Interviewer: What is the target, and where does the binder sit?

Designer: The target is nucleoside deoxyribosyltransferase. A 64-residue minibinder lays two helices against a helical surface, hydrophobic with charged edges, and runs its tail along the neighbouring loops. All structures and binding effects here are computed, not measured.

Interviewer: The target sequence is: MKLYVAGPMTGYPRWNFDAFERGASALRSAGFDVVSPAEIDLAEGFDPDAPAELFTREHLIAALRRDFELVLQSDGVALLDGWRHSKGALAERAIARAAGIPARPVALWLADGPTVQEGSNK

The starting binder is: PFNLSFDKEGASPMERFERALELFDEYADSGYNFEDYREQIIQLFIDVIGDFDFFNDKSGYSWR

The predicted pose of the binder on its target:
């Protein structure tokens, strides 16, 4: 089961990458496959310690387009703390719900685990 | 059917974003075929979020 990690980045120390890393690590340890936009950003050369002024509108638009597509290719969305005040995370959750993809806080994914598909013990 | 276009009678960027979220809640409940509107849905949020002014956004919301 592949989960996309969604949560606030802009305005957090180091773009909240530590929270994304902790969330991805916990989900992977529970047996989920994880897609993290923070990991993809790093692999593409993004530096979370660089001045925020280097991040442009063009970078934002490209990131959102990439990330919305990743959500739609996922089996679920795992929501980090603070997601209710993130435009990106709210949009990702809205897009997921419209596509019939479940979006839940990380803690609920961890409680159910990757092999439990519904509320039954099947 | 739901209209994915904005009303734009002087709406602020935050009002436009909140309207988009409301529209998707209505869409999710309506039984529309998502694949028929996939590109429009993605582009809607790119447009709405991309129109915010980074340095004058007073919403308190993160951009990503």
């Amino acid at each position: 089961m592949k989960l996309y990690v969604a949560g606030p980045m802009t305005g957090y120390p180091r773009w909240n990458f530590d929270a994304f890393e902790r969330g991805a690590s916990a989900l992977r340890s529970a047996g989920f496959d994880v897609v993290s936009p923070a990991e993809i950003d790093l692999a593409e050369g993004f530096d979370p310690d660089a001045p925020a002024e280097l991040f442009t509108r063009e970078h934002l638009i490209a990131a959102l387009r990439r990330d919305f597509e990743l959500v739609l290719q996922s089996d679920g969305v795992a929501l980090l703390d603070g997601w209710r005040h993130s435009k990106g995370a709210l949009a990702e959750r809205a897009i997921a719900r419209a596509a019939g993809i479940p979006a839940r806080p990380v803690a609920l994914w961890l409680a159910d685990g990757p092999t439990v598909q519904e509320g039954s013990n099947k | 059917p739901f209209n994915l276009s904005f009303d734009k009678e002087g709406a602020s960027p935050m009002e436009r974003f909140e309207r988009a979220l409301e529209l998707f809640d209505e869409y999710a409940d309506s039984g529309y075929n998502f694949e028929d509107y996939r590109e429009q849905i993605i582009q809607l949020f790119i447009d709405v979020i991309g129109d915010f002014d980074f340095f004058n956004d007073k919403s308190g919301y993160s951009w990503r």

What is the effect of F45Y with Y61Q on binding?

Designer: Negative, by prediction. In the starting design, our baseline, binder Phe45 in the second helix packs against target Phe68, Ala91, Ala94 and Ile95, while the tail's Tyr61 lies against target His85, Lys87 and Leu90. The variant cannot be placed reliably, so its contacts offer no explanation.

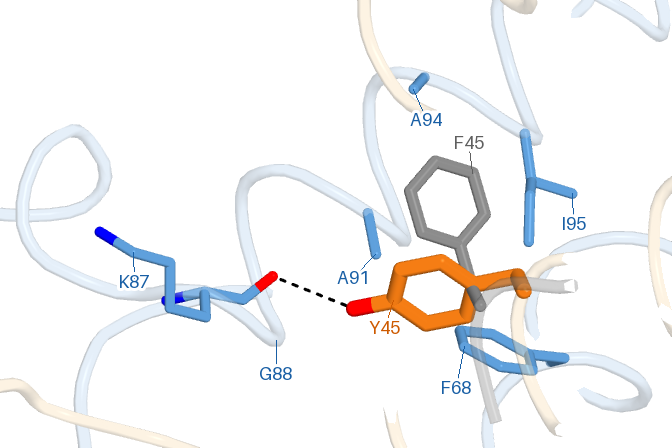
F45Y among target Phe68, Ala91, Ala94 and Ile95, with the old side chain gray, the new one orange and target residues blue. Dashes in these pictures mark polar contacts in a single prediction; a bond that most other predictions lack is treated as absent in the text.

Interviewer: With Q43E and R64Q, is binding tightened or loosened?

Designer: Loosened, in the prediction. Binder position 43 trades a hydrogen bond to target Arg65 for a salt bridge. The binder's terminal Arg64 forms salt bridges with target Asp41 and Asp67 and packs against Met9, Leu60 and Ala63; glutamine keeps only the Met9 contacts and a hydrogen bond to Asp67. Neither edit can be blamed alone.

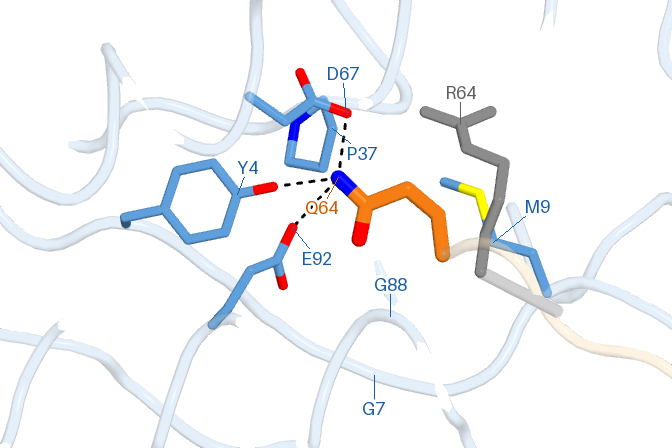
R64Q near target Met9, Pro37 and Asp67.

Interviewer: Which way does binding move with F52S and R64H?

Designer: Downward, as modelled. Binder Phe52 leans on target Lys87 and hydrogen-bonds through its backbone to Arg57, whereas serine only grazes Arg57. Binder His64 replaces the arginine's salt bridges with hydrogen bonds to target Tyr4, Asp67 and Glu92. Binder Asp57 also loses its salt bridge to target Lys87, suggesting a wider shift of the tail.

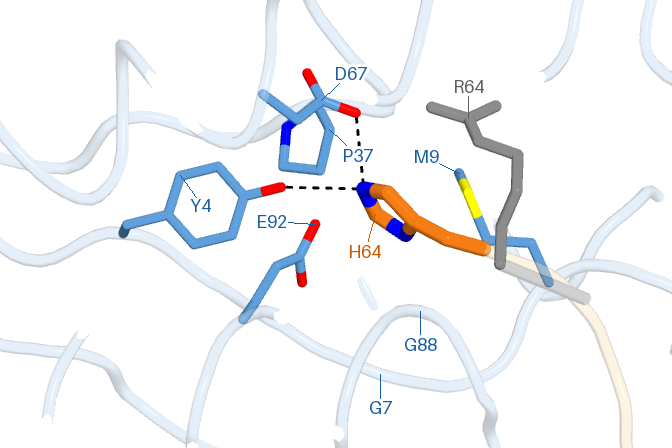
R64H near target Tyr4, Met9, Asp67 and Glu92.

Interviewer: Is I42A harmful or helpful to the complex?

Designer: Harmful, the prediction says. Ile42, in the binder's second helix, spans target Phe68 and Leu72. Alanine reaches only Phe68, probably leaving this hydrophobic patch underfilled.

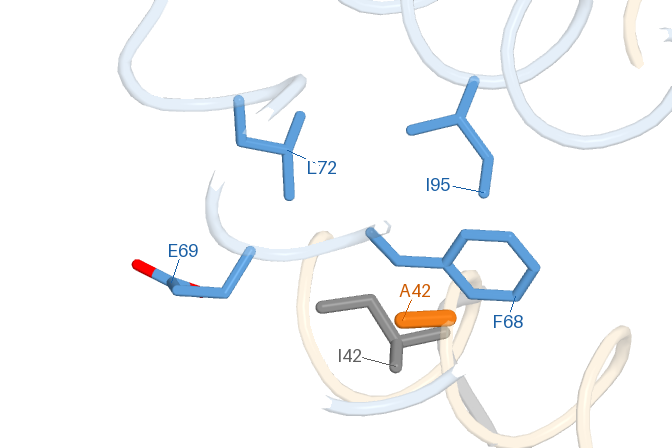
I42A beside target Phe68 and Leu72.

Interviewer: Does F24V weaken binding?

Designer: No, it strengthens predicted binding and becomes the baseline. Phe24, in the binder's first helix, touches target Ala94 and Ile95. Valine keeps only Ala94, but binder Ala28 now meets target Ala98. A smaller side chain may let the helix settle more comfortably.

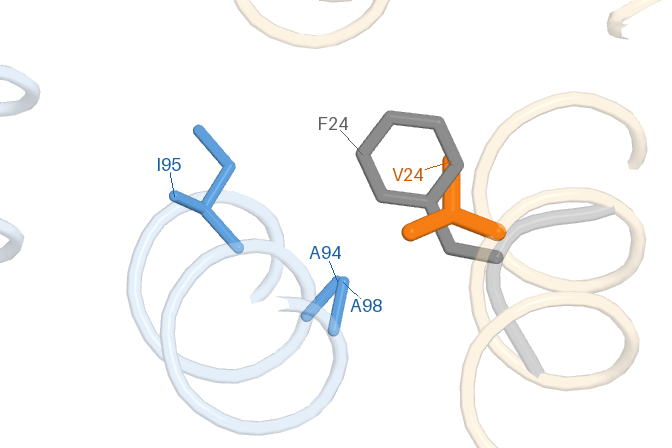
F24V facing target Ala94, Ile95 and Ala98.

Interviewer: What is the effect of Q43R, I46Y and Y61H together?

Designer: Strongly negative, as computed. Binder Arg43 loses the hydrogen bond to target Arg65, perhaps through charge repulsion. Binder Tyr46 hydrogen-bonds to that arginine but gives up isoleucine's packing on target Ile61 and Leu64, and binder His61 no longer reaches target Leu90. Binder Ile42 also parts from target Phe68. Any of the edits could contribute.

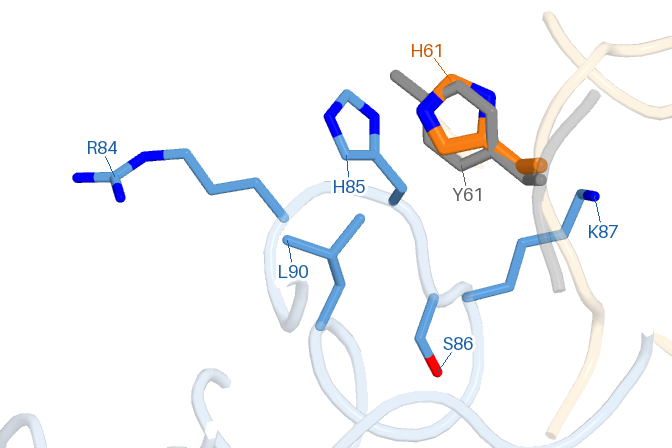
Y61H beside target His85, Lys87 and Leu90.

Interviewer: Does F45L tighten or loosen binding?

Designer: Seemingly neither, in the model, so Phe45 stays. Leucine holds target Phe68 and Ala91 but lets go of Ala94 and Ile95. Binder Phe34 and Ile41 pick up that isoleucine, which may compensate.

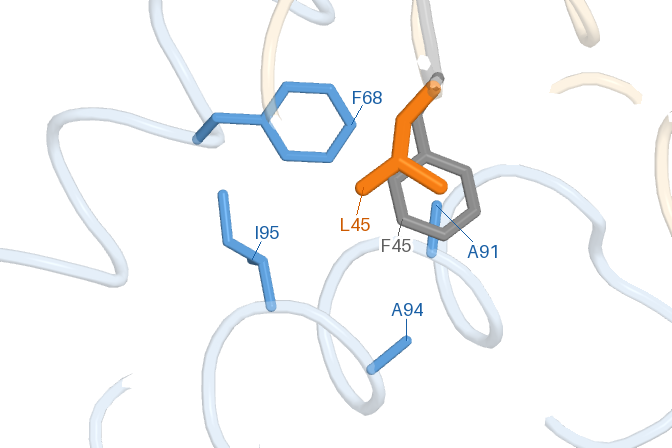
F45L among target Phe68, Ala91, Ala94 and Ile95.

Interviewer: For F52Q with Y61Q, what is the direction of any change?

Designer: No change is predicted, and the baseline stands. Binder position 52 moves from target Lys87 to Arg57. Binder Gln61 abandons the tyrosine's packing and merely brushes target Thr10 and Gly11, while binder Phe54 takes up contact with target Lys87. That Y61Q is tolerated here casts suspicion on F45Y in the first trial, whose hydroxyl may suit a nonpolar patch poorly.

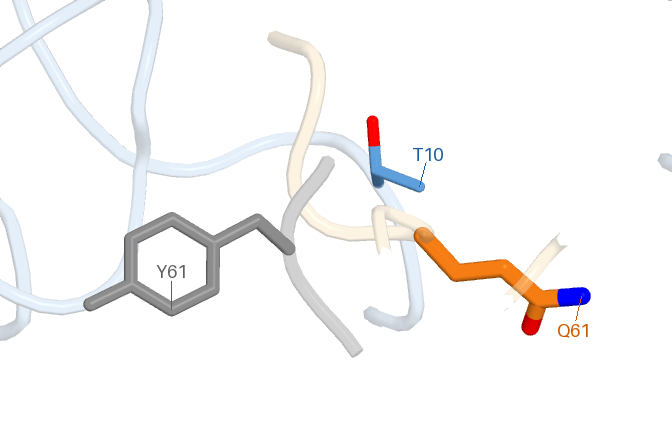
Y61Q near target Thr10, with the old binder laid onto the new pose.

Interviewer: Are F17L and R64E harmful or helpful?

Designer: Neither; the pair is computed as roughly neutral and is not kept. In the binder's first helix, Leu17 retains target Lys87 but loses Leu90. Binder Glu64 keeps backbone hydrogen bonds to target Met9 and Ser86 and packing on Met9 and Leu60, yet puts a negative charge near Asp41 and Asp67. The contacts don't explain why this is tolerated, and lost salt bridges alone cannot account for the earlier Arg64 results.

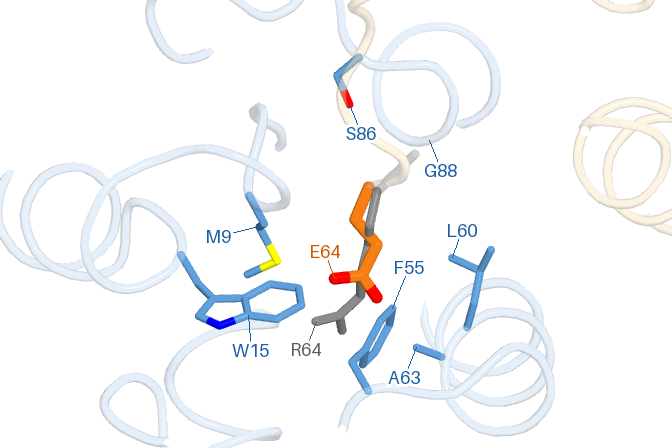
R64E near target Met9, Leu60 and Ser86.

Interviewer: Do Y32E and W63F weaken binding?

Designer: No, they are predicted to strengthen it, and both join the baseline. Binder position 32, in a loop, has no lasting target contact before or after. In the tail, Phe63 preserves tryptophan's contacts with target Thr10, Leu60, Lys87 and Gly88, adding a backbone hydrogen bond to Thr10. Binder Arg64 also gains target Phe55. The smaller ring may seat the tail better, though an indirect effect of Y32E is possible.

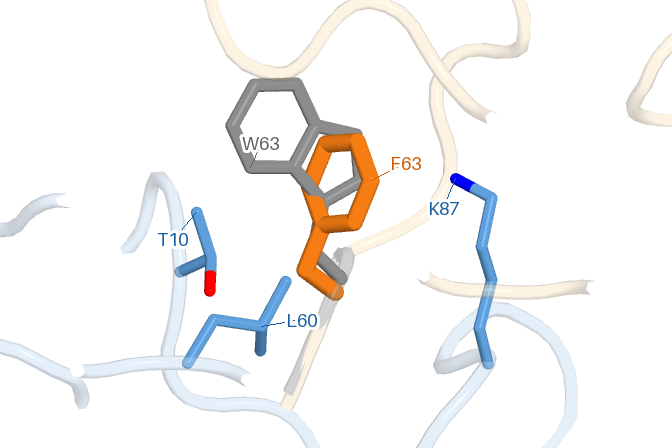
W63F among target Thr10, Leu60 and Lys87.

Interviewer: What effect do L21Y, R38A and I49V have?

Designer: A very negative one, by prediction. Binder Tyr21 keeps target Leu90, adding Ala94 and a hydrogen bond to Arg93. Binder Val49 touches target Leu64 and Lys87, as isoleucine does. Binder Ala38, however, loses arginine's salt bridge to target Glu69 and its packing on Leu72. Elsewhere, binder Ile42 and Asp57 release target Phe68 and Lys87, respectively. R38A is a plausible cause, but it is not isolated.

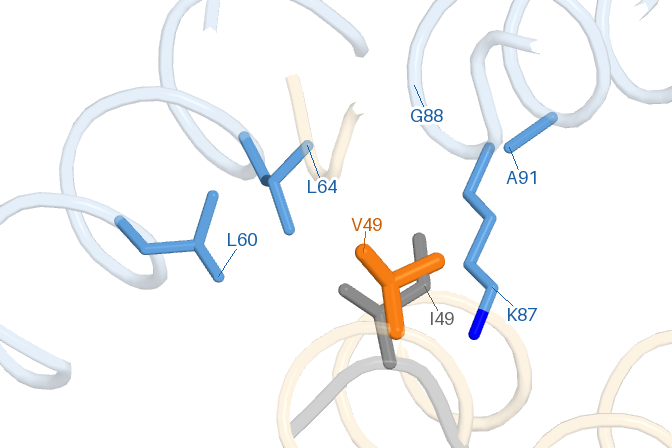
I49V near target Leu64, Lys87 and Ala91.

Interviewer: With I42M, is binding tighter or looser?

Designer: Neither, by the look of the prediction, so Ile42 remains. Methionine covers target Phe68 and Leu72 and also reaches Glu69. Taken with the alanine result, this suggests that spanning the hydrophobic pair matters and extra reach adds little.

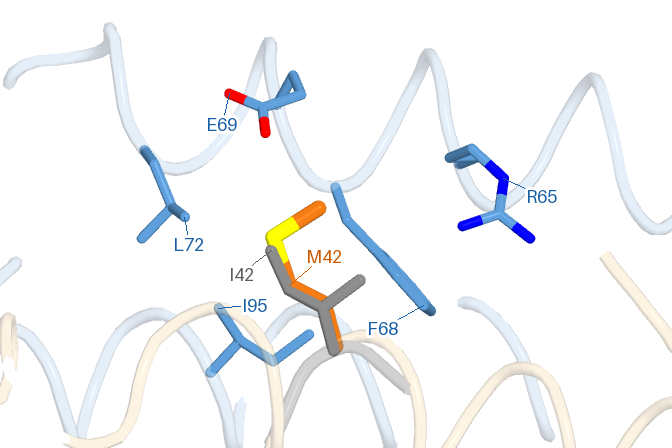
I42M beside target Phe68, Glu69 and Leu72.

Interviewer: Which direction does binding take with Y27F, G50A and F55Y?

Designer: Upward: predicted binding improves, and all three enter the baseline. Binder position 27 rests on target Ala98 with either ring, and binder position 55 only skims the target either way. Ala50, ending the binder's second helix, keeps the backbone hydrogen bond to target Arg57 and adds packing on Ile61. Alanine also favors a helix more than glycine does, so G50A may contribute, although the credit belongs to the group.

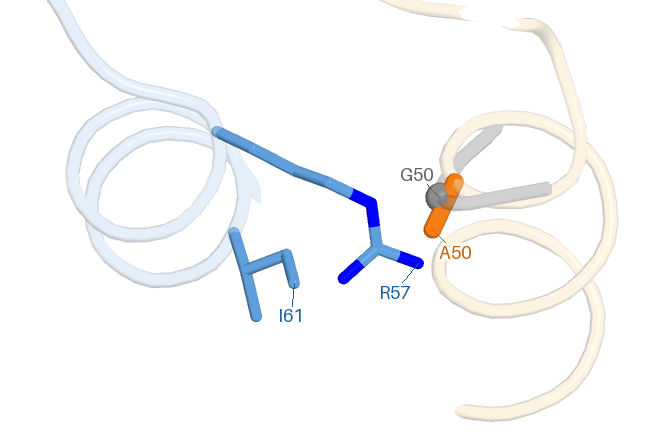
G50A beside target Arg57 and Ile61.

Interviewer: Does Y61F help or harm the complex?

Designer: It is roughly neutral as modelled, and Tyr61 stays. Phenylalanine makes the same contacts with target His85, Lys87 and Leu90, including the backbone hydrogen bond to Lys87. The hydroxyl appears dispensable.

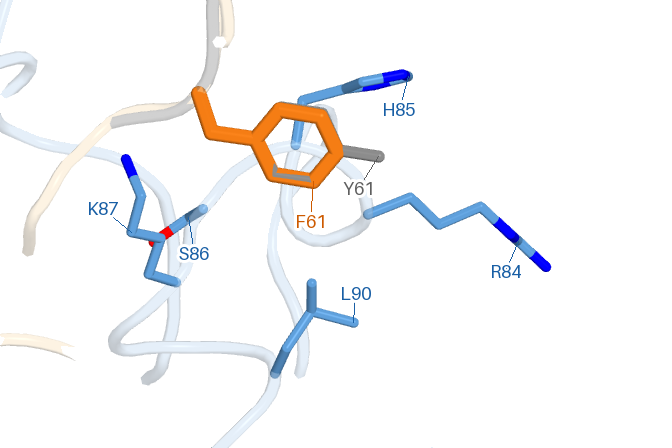
Y61F beside target His85, Lys87 and Leu90.

Interviewer: Do A28F and R64T weaken binding?

Designer: Yes, they are expected to. Binder position 28 touches target Arg97 either way, so the ring finds no new partner. Binder Thr64 retains backbone hydrogen bonds to target Met9 and Ser86 but loses the salt bridges and all of arginine's packing. Of the replacements here, only the tolerated glutamate still touches target Leu60, so packing may matter more than charge. Each comes with another edit, however.

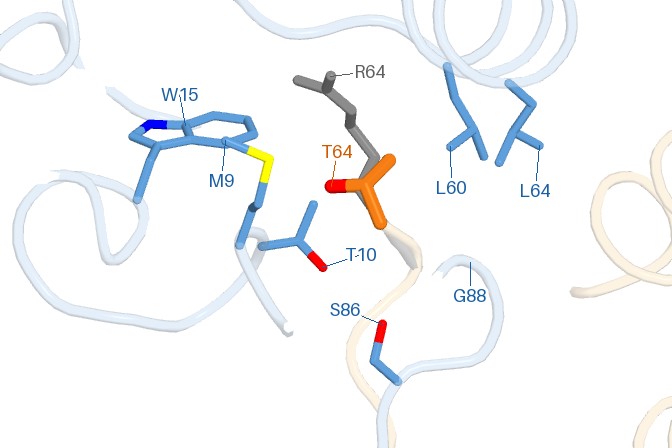
R64T near target Met9, Leu60 and Ser86.

Interviewer: What does D25E do to binding?

Designer: Nothing, by prediction, so Asp25 stays. Either acid forms a salt bridge from the binder's first helix to target Arg97, whose flexible side chain probably accommodates both lengths.

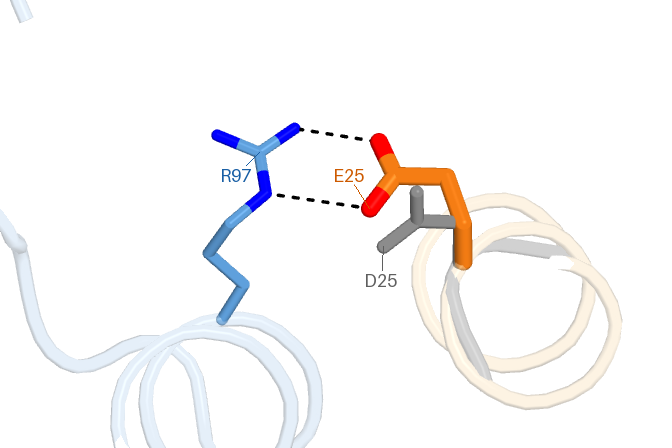
D25E opposite target Arg97.

Interviewer: Is binding tightened or loosened by E39Q?

Designer: Apparently neither, as computed, and the baseline holds. Binder Glu39 forms a salt bridge with target Arg65, while glutamine only grazes Glu69. Binder Ile46 regains target Leu64, which may offset the loss, or the bridge may simply be worth little.

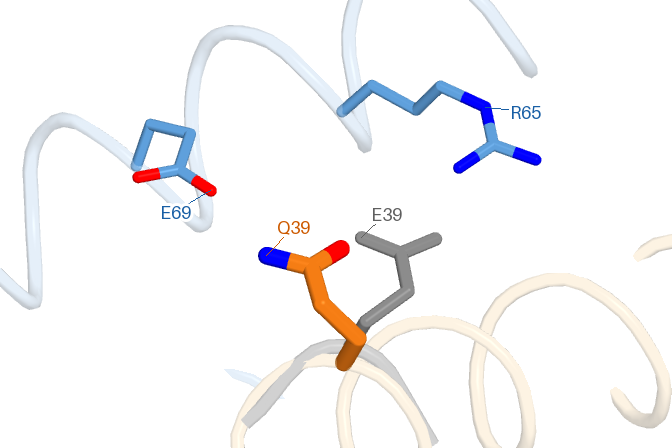
E39Q near target Arg65 and Glu69.

Interviewer: Which design ranks best overall?

Designer: The one carrying F24V, Y27F, Y32E, G50A, F55Y and W63F. Its predicted binding is far better than the start's, and its interface is modelled with confidence.

Its sequence is: PFNLSFDKEGASPMERFERALELVDEFADSGENFEDYREQIIQLFIDVIADFDFYNDKSGYSFR

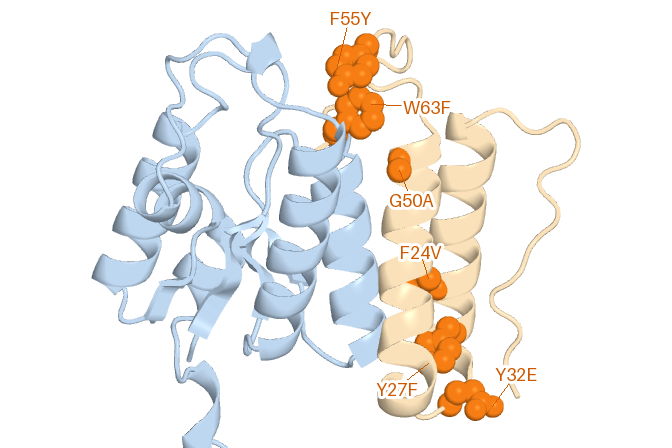
The final complex, with the target pale blue, the binder pale orange and side chains that differ from the start as orange spheres.

Interviewer: What does this target want from a binder?

Designer: The predictions favor hydrophobic side chains sized to fit. On the binder's second helix, that means isoleucine or methionine at 42 across target Phe68 and Leu72, and phenylalanine or leucine at 45, flanked by binder Phe34, Ile46 and Ile49. On the first helix, valine is preferred to phenylalanine at 24, while Phe17 and Leu21 cover target Leu90. Binder Ala50 and Phe63 belong to favored combinations.

Around that core, the best model pairs an acid at binder position 25 with target Arg97, and binder Arg38 with target Glu69. The tail surrounds target Lys87, and binder residues 62 to 64 hydrogen-bond to the backbone of the target's loops. Arginine remains the safest choice at 64, though its charge is not shown to be essential. Binder positions 39 and 61 look more forgiving.

The predictions argue against shrinking position 42 to alanine. Less certainly, because these edits come in groups, they disfavor tyrosine at 45 or 46, arginine at 43 facing target Arg65, removing binder Arg38, and terminal residues that lose hold of target Leu60.